# Fitting a minibinder to a basic, loop-rich surface

A site rich in arginine and lysine poses an awkward chemical problem. These side chains are flexible and well hydrated, so a binder must compensate for restraining them and displacing their water. The target here, a DUF2141 domain-containing protein from Pseudomonas sp. TTU2014-080ASC, presented such a site, built mostly from loops and including a phenylalanine. All structures and outcomes below were predicted by computer, and none was measured at the bench.

Target sequence: MGRQSYAGDVLVTVEGIQATATLYGALVNSTSGDWAQPALQVSRNEGETLHFADVPAGEYAIQVFQDLNGNAELDQSRRGVPLEPVGFSGNPSLFNGKPSADKARFEHGSADTQVSIRLRQPKKRN

Starting 93-residue minibinder: QKLSDNMIIVDFEPGKGGLFNMEIEPIKENGEYYLYGVELYKKNGKRYLEIKSAKWSDEENEYLHEPLSVIFEIPESEDSKIMDIILDFIKKQ

In silico complex, binder last:
């Protein structure tokens, strides 16, 4: 029997939300080192949680952002600095801008995985 | 949250085992605006405190990273020194 066993879900709790806006999340394979690959799953919610269902065991990364201007995209400067509230699994440093996917890596087994992600606000002077 | 009278922690993320990353914004510094990135992390079994800075550019409308950073090896027994190291670095800018 070559059936893939169902792995559990990945459940994201997002902290540090300061304004009401749509929350978007993308689950990607963490081996690429960047976020340019198509997301394996996308999740969206008007609240503080995101849900990725039936995720096979493996290593992943999650990017979360609030879409403040309604364009459903993570706005970034030309140097790759996020312009909207954003967070990443593992809560890595964002001082150098958006981290590579491997810096946000977490392991997911066969059971549900809980991930806590804190949104970081853009640092701007105007 | 103030780090000192002239400095505010603008982001702080606790990690496991007392590790962390944070960003600090001075309230006033030389008439220019700076942002400091501070990270205590583990690499190859050793703990390091890394401090970087970025300076606000009106022309680019963003913080631009400065080329120099400092890295200190900080054994757990010396955790009490971390705050002074951070403040000394920021004060010398």

Each design was made by mutating the reference, meaning the best binder so far, and was then compared with it.

## Design 1

Phenylalanine 12 was changed to asparagine and glutamate 13 to tyrosine. Phe12 had grazed target Arg118, while Glu13 had formed salt bridges with target Arg118 and Arg120. Predicted affinity fell. Asn12 made only glancing contact and Tyr13 found no steady partner, so losing a polar group beside the arginines may have been the cost.

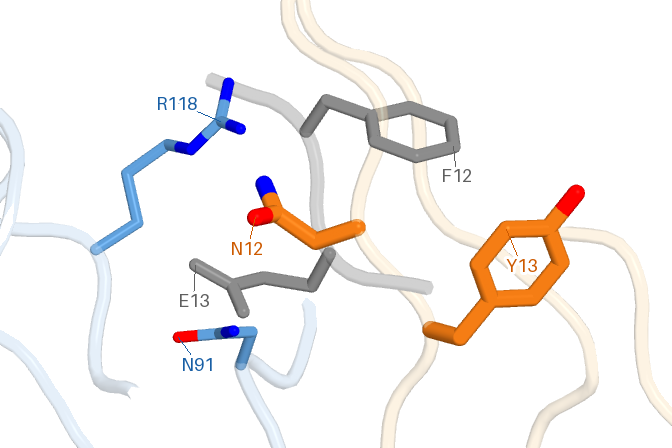
Glutamate 13 to tyrosine and phenylalanine 12 to asparagine near target Asn91 and Arg118, with the old binder overlaid on the new pose (old side chains gray, new orange, target blue). These views use one predicted model apiece and draw its polar contacts as dashes; some don't hold up in repeat predictions, and the text doesn't count them.

## Design 2

Glutamate 13, the partner of those arginines, went to asparagine, and aspartate 88, on the binder's helix outside the interface, to glutamate. Predicted affinity rose, and both mutations were carried forward. Asn13 hydrogen-bonded to target Arg118 and Arg120, while binder Asp11 switched its salt bridge from target Lys123 to Arg120. An amide beside an acid may have suited this patch, although a contribution from binder Glu88 could not be excluded.

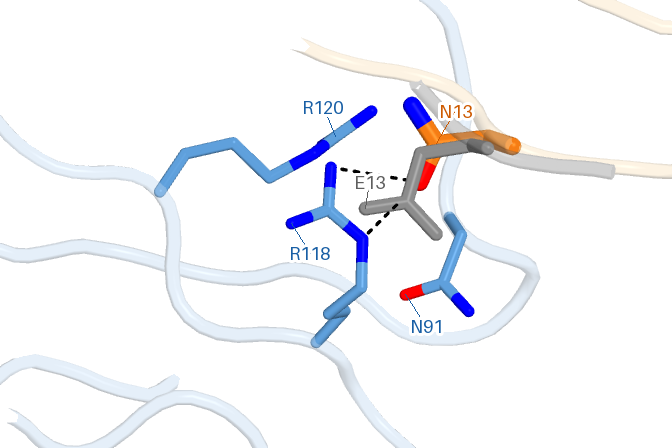
Glutamate 13 to asparagine, with target Asn91, Arg118 and Arg120.

## Design 3

The mutations were glutamate 60 to aspartate, in a loop, and glutamate 62 to tryptophan, on strand 6. Both glutamates had paired with target Arg79, and Glu62 had also hydrogen-bonded to target Ser77. The result was a fall in predicted affinity. Asp60 kept its salt bridge, whereas Trp62 lay against target Val81 and Lys123, making the lost polar contacts of Glu62 the likelier cause.

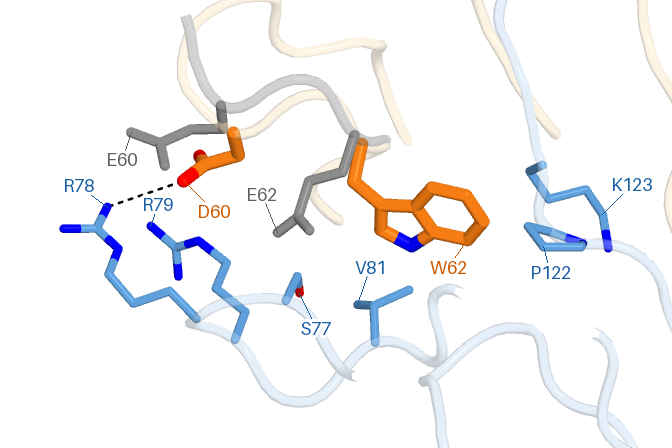
Glutamate 60 to aspartate and glutamate 62 to tryptophan, with target Ser77, Arg78, Arg79, Val81 and Lys123.

## Design 4

Glutamate 25, hydrogen-bonded from strand 3 to target Asn126, was changed to glutamine, and serine 69, a loop residue without steady target contact, to leucine. Predicted affinity rose sharply, and this became the reference. Gln25 bonded to the backbone of target Arg125, and binder Tyr63 to that of target Lys124 and Arg125. Unlike a carboxylate, an amide can donate hydrogen bonds, which perhaps helped secure the target's tail. Leu69 stayed off the interface but was not tested alone.

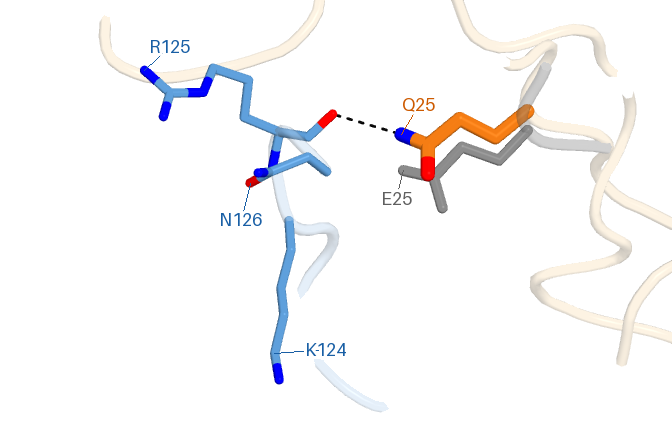
Glutamate 25 to glutamine, with target Lys124, Arg125 and Asn126.

## Design 5

This design took glutamate 23 to aspartate and histidine 65 to asparagine. Both originals had rested on target Phe95, with His65 bonding to its backbone and Glu23 also pairing with target Lys123. Predicted affinity held about level, and the reference was kept. Both shorter replacements scarcely reached the target, suggesting that the old contacts were dispensable.

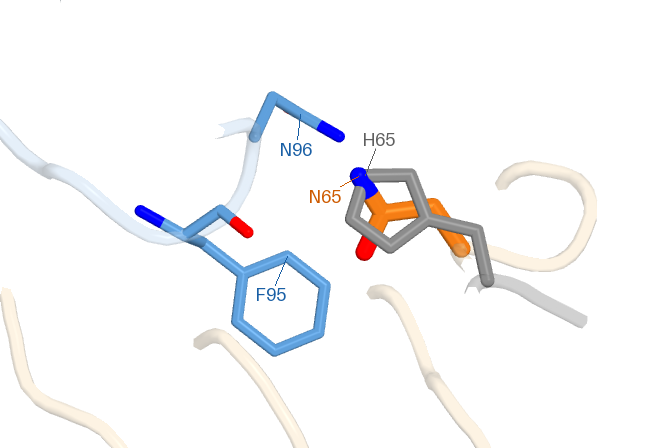
Histidine 65 to asparagine, with target Phe95 and Asn96.

## Design 6

Leucine 35, nestled against target Phe95 and Lys123, went to tyrosine, and leucine 64, against target Arg79, to methionine. Predicted affinity fell steeply. Met64 preserved its contact, but Tyr35 lost touch with target Phe95, and binder Gln25 lost its backbone bond. A larger, hydroxyl-bearing ring probably fitted the leucine's space poorly.

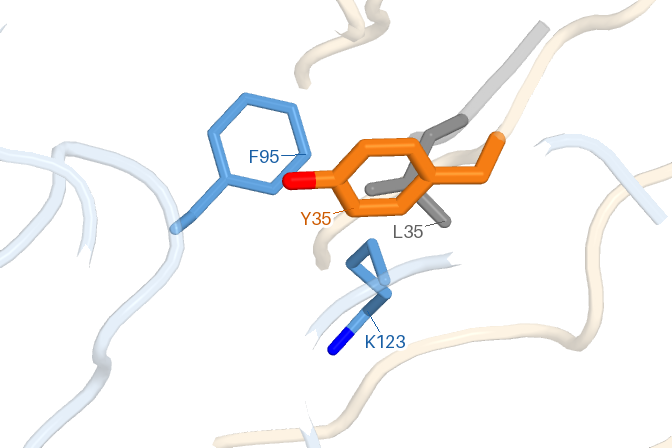
Leucine 35 to tyrosine, with target Phe95 and Lys123.

## Design 7

Aspartate 11 was mutated to tryptophan and asparagine 21 to lysine. Asp11 had paired with target Arg118 and Arg120, and Asn21 had bonded to the backbone of target Asn91. A large fall in predicted affinity followed, and the binder could not be placed reliably. Adding bulk and positive charge near arginines was plausibly unfavorable.

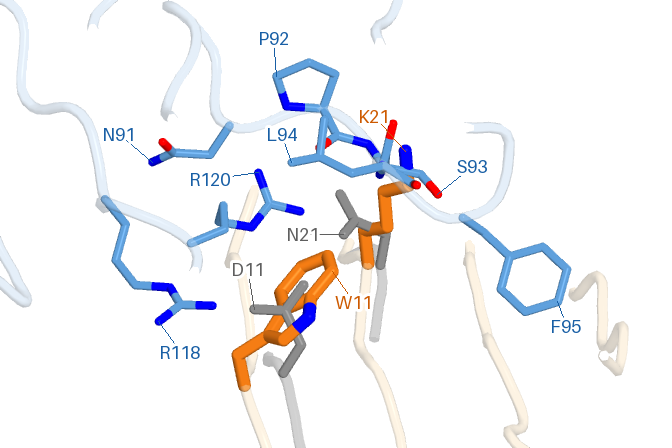
Aspartate 11 to tryptophan and asparagine 21 to lysine, overlaid on the earlier pose near target Asn91, Ser93, Arg118 and Arg120.

## Design 8

Glutamate 23 went to alanine and lysine 52 to valine. Both had flanked target Phe95, while engaging target Lys123 and Asn96, respectively. Predicted affinity fell far below the reference. Ala23 only brushed target Lys123, and Val52 kept the ring contact without the hydrogen bond. Since design 5 had tolerated losing the salt bridge, the contacts did not fully explain this.

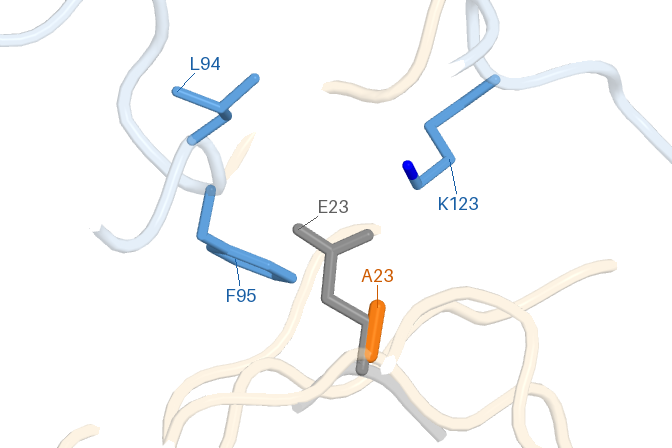
Glutamate 23 to alanine, with target Leu94, Phe95 and Lys123.

## Design 9

Leucine 35, beside target Phe95 and Lys123, was changed to phenylalanine, and glutamate 62, the partner of target Ser77 and Arg79, to asparagine. The fall in predicted affinity was large. Phe35 retained the leucine's neighbors, but Asn62 met only target Val81, and backbone bonds to target Arg125 disappeared. The lost charge, the added bulk or both could have been responsible.

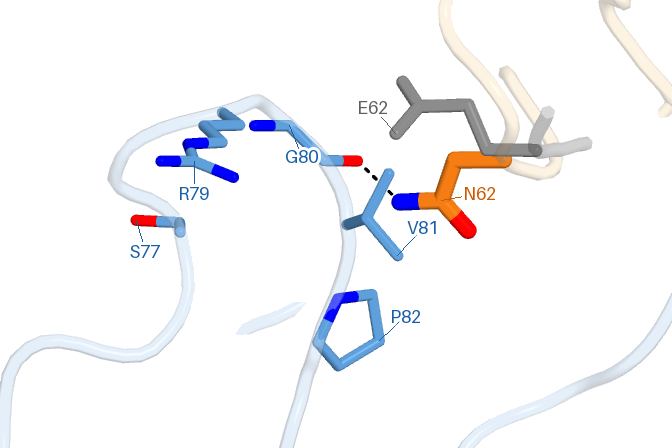
Glutamate 62 to asparagine, with target Ser77, Arg79 and Val81.

## Design 10

On strand 4, leucine 35 went to threonine and glycine 37 to alanine. Leu35 had leaned on target Phe95, which Gly37 only skimmed. Predicted affinity fell sharply. Both new residues touched that ring, but Thr35 missed target Lys123, and bonds to the target's tail were lost. Threonine may have been too short, or alanine's methyl group may have crowded the ring.

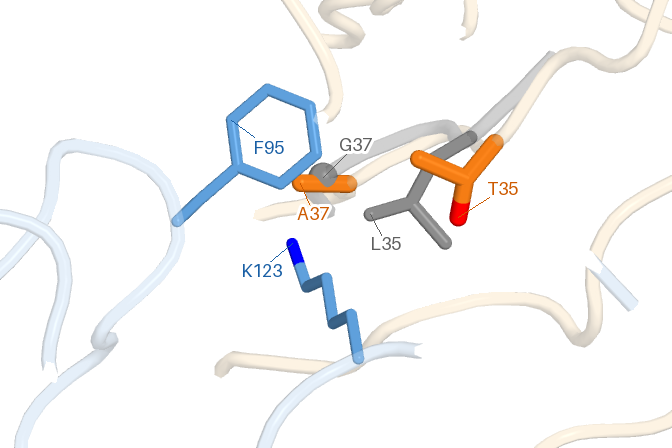
Leucine 35 to threonine and glycine 37 to alanine, with target Phe95 and Lys123.

## Design 11

Glutamate 60, salt-bridged to target Arg78 and Arg79, was changed to alanine, and histidine 65, beside target Phe95 and Asn96, to arginine. Predicted affinity was essentially unchanged, so the reference stood. Ala60 gave up the bridges, while Arg65 hydrogen-bonded to target Asn96 and binder Lys52 ceased to. Salt bridges from a loop may have been worth little, or the mutations may have offset each other.

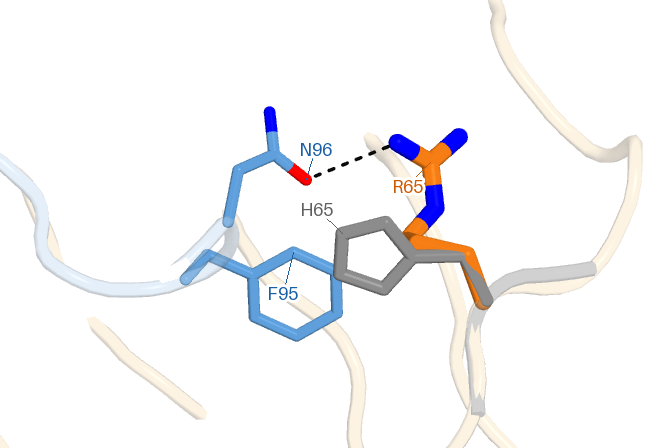
Histidine 65 to arginine, with target Phe95 and Asn96.

## Design 12

Aspartate 11 went to proline and glutamate 23 to valine. The former had paired with target Arg118 and Arg120, the latter with target Lys123. Predicted affinity fell heavily, and no trustworthy arrangement of the complex emerged. Besides removing charge, these mutations may have disturbed the sheet, since proline lacks a backbone NH.

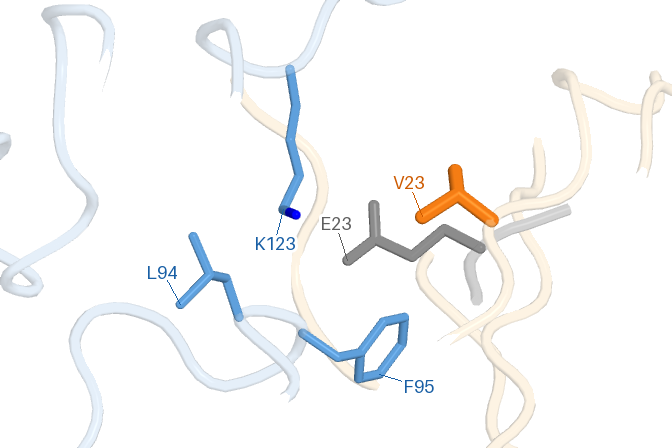
Glutamate 23 to valine, overlaid on the earlier pose near target Leu94, Phe95 and Lys123.

## Design 13

On strand 5, lysine 52 was mutated to alanine and tryptophan 56 to glycine. Lys52 had contacted target Phe95 and Asn96, and Trp56 had lain against target Arg125. There was a steep fall in predicted affinity. Ala52 still met the ring, but Gly56 made no lasting contact and the binder shifted. Removing an aromatic platform for the arginine possibly loosened that end of the interface.

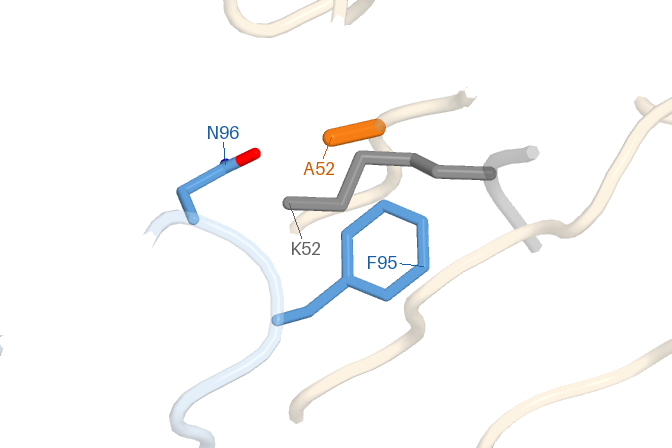
Lysine 52 to alanine, with target Phe95 and Asn96.

## Design 14

Aspartate 11, the partner of target Arg118 and Arg120, went to glutamine, and glycine 37, just within reach of target Phe95, to phenylalanine. Predicted affinity fell a long way, leaving the binding geometry uncertain. Lost charge pairing and a clash between rings were both plausible causes.

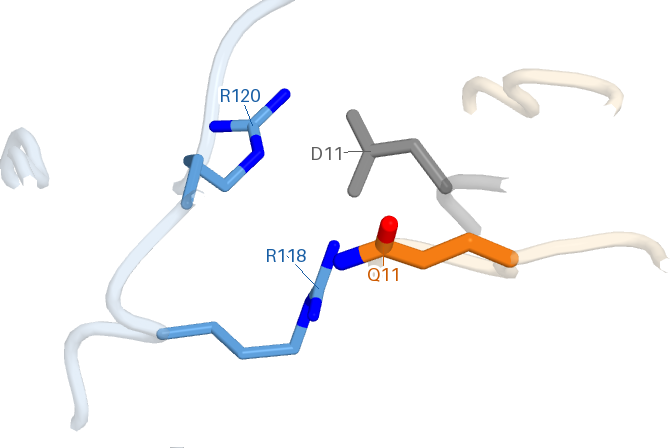
Aspartate 11 to glutamine, overlaid on the earlier pose near target Arg118 and Arg120.

## Design 15

Asparagine 21 was changed to glutamine and histidine 65 to proline. They had bonded to the target backbone at Asn91 and Phe95, respectively. The pair brought a large fall in predicted affinity. Gln21 bonded to the backbone of target Ser93 instead, and Pro65 merely grazed target Arg79. Because other replacements of His65 had been tolerated, a strand distorted by proline or the extra length of Gln21 seemed likelier causes than the missing histidine.

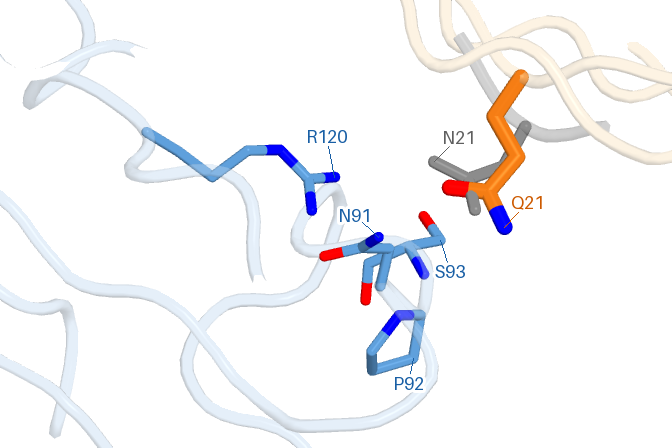
Asparagine 21 to glutamine, with target Asn91, Pro92, Ser93 and Arg120.

## Design 16

The mutations were glutamate 62 to leucine and tyrosine 63 to serine. Glu62 had held target Ser77 and Arg79, while Tyr63 had lain along target Lys123 to Arg125. Predicted affinity fell greatly. Leu62 hardly reached target Phe95 and Ser63 had no steady partner, so strand 6 had probably loosened its hold on both regions.

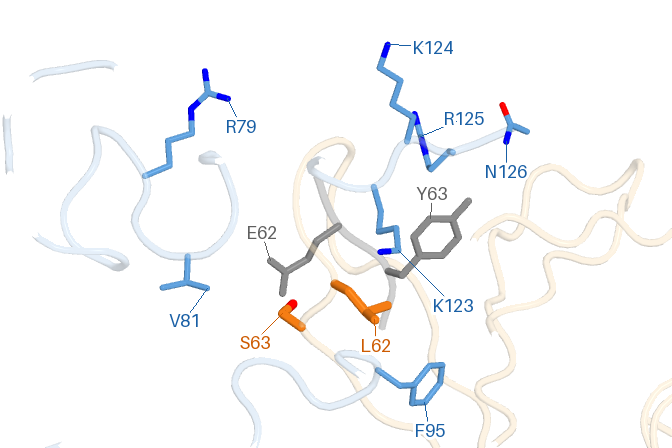
Glutamate 62 to leucine and tyrosine 63 to serine, with target Arg79, Phe95 and Lys123 to Asn126.

## Design 17

Glutamate 23, paired with target Lys123, went to alanine, and glutamate 62, paired with target Arg79, to tryptophan. Predicted affinity fell sharply, with no dependable model of the complex. Stripping both acids may have left too little attraction for this basic surface.

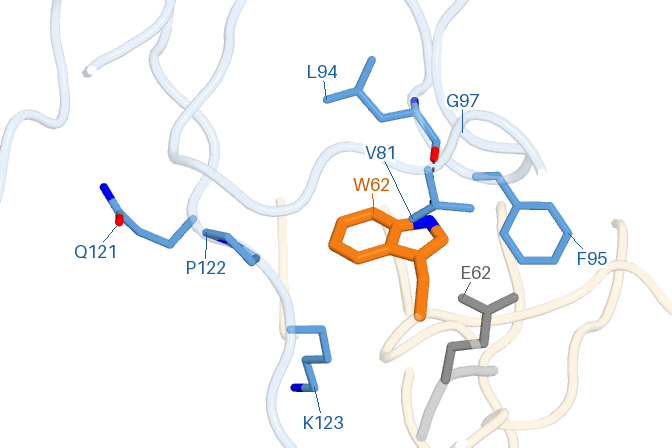
Glutamate 62 to tryptophan, with target Val81, Phe95 and Lys123.

## What this target wants from a binder

Design 4 was the best overall, with a confidently modelled interface and predicted affinity far above the start. It carried glutamate 13 to asparagine, glutamate 25 to glutamine, serine 69 to leucine and aspartate 88 to glutamate.

Final sequence: QKLSDNMIIVDFNPGKGGLFNMEIQPIKENGEYYLYGVELYKKNGKRYLEIKSAKWSDEENEYLHEPLLVIFEIPESEDSKIMDIILEFIKKQ

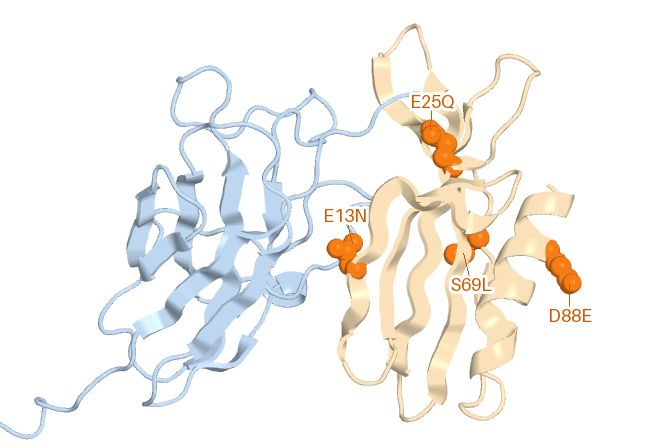
The final complex, with the target pale blue, the binder pale orange and side chains that differ from the start as orange spheres.

Because mutations came in pairs, the preferences of single positions remained inferences. The predictions favored acids at binder position 11, facing target Arg118 and Arg120, and at 62, facing target Ser77 and Arg79. Yet they favored neutral amides at 13 and 25, suggesting that placing hydrogen bonds mattered more than maximizing negative charge.

Around target Phe95, they favored keeping binder Leu35, Gly37 and Lys52, with an acid at 23 and Asn21 nearby. Along the target's tail, they favored the binder's aromatic Trp56 and Tyr63. Binder positions 60 and 65 looked more forgiving. The changes to avoid, by these predictions, were proline in the contacting strands, rings at 11, 35 or 37, trimming the aromatics along the tail, and removing the acids at 11, 23 or 62.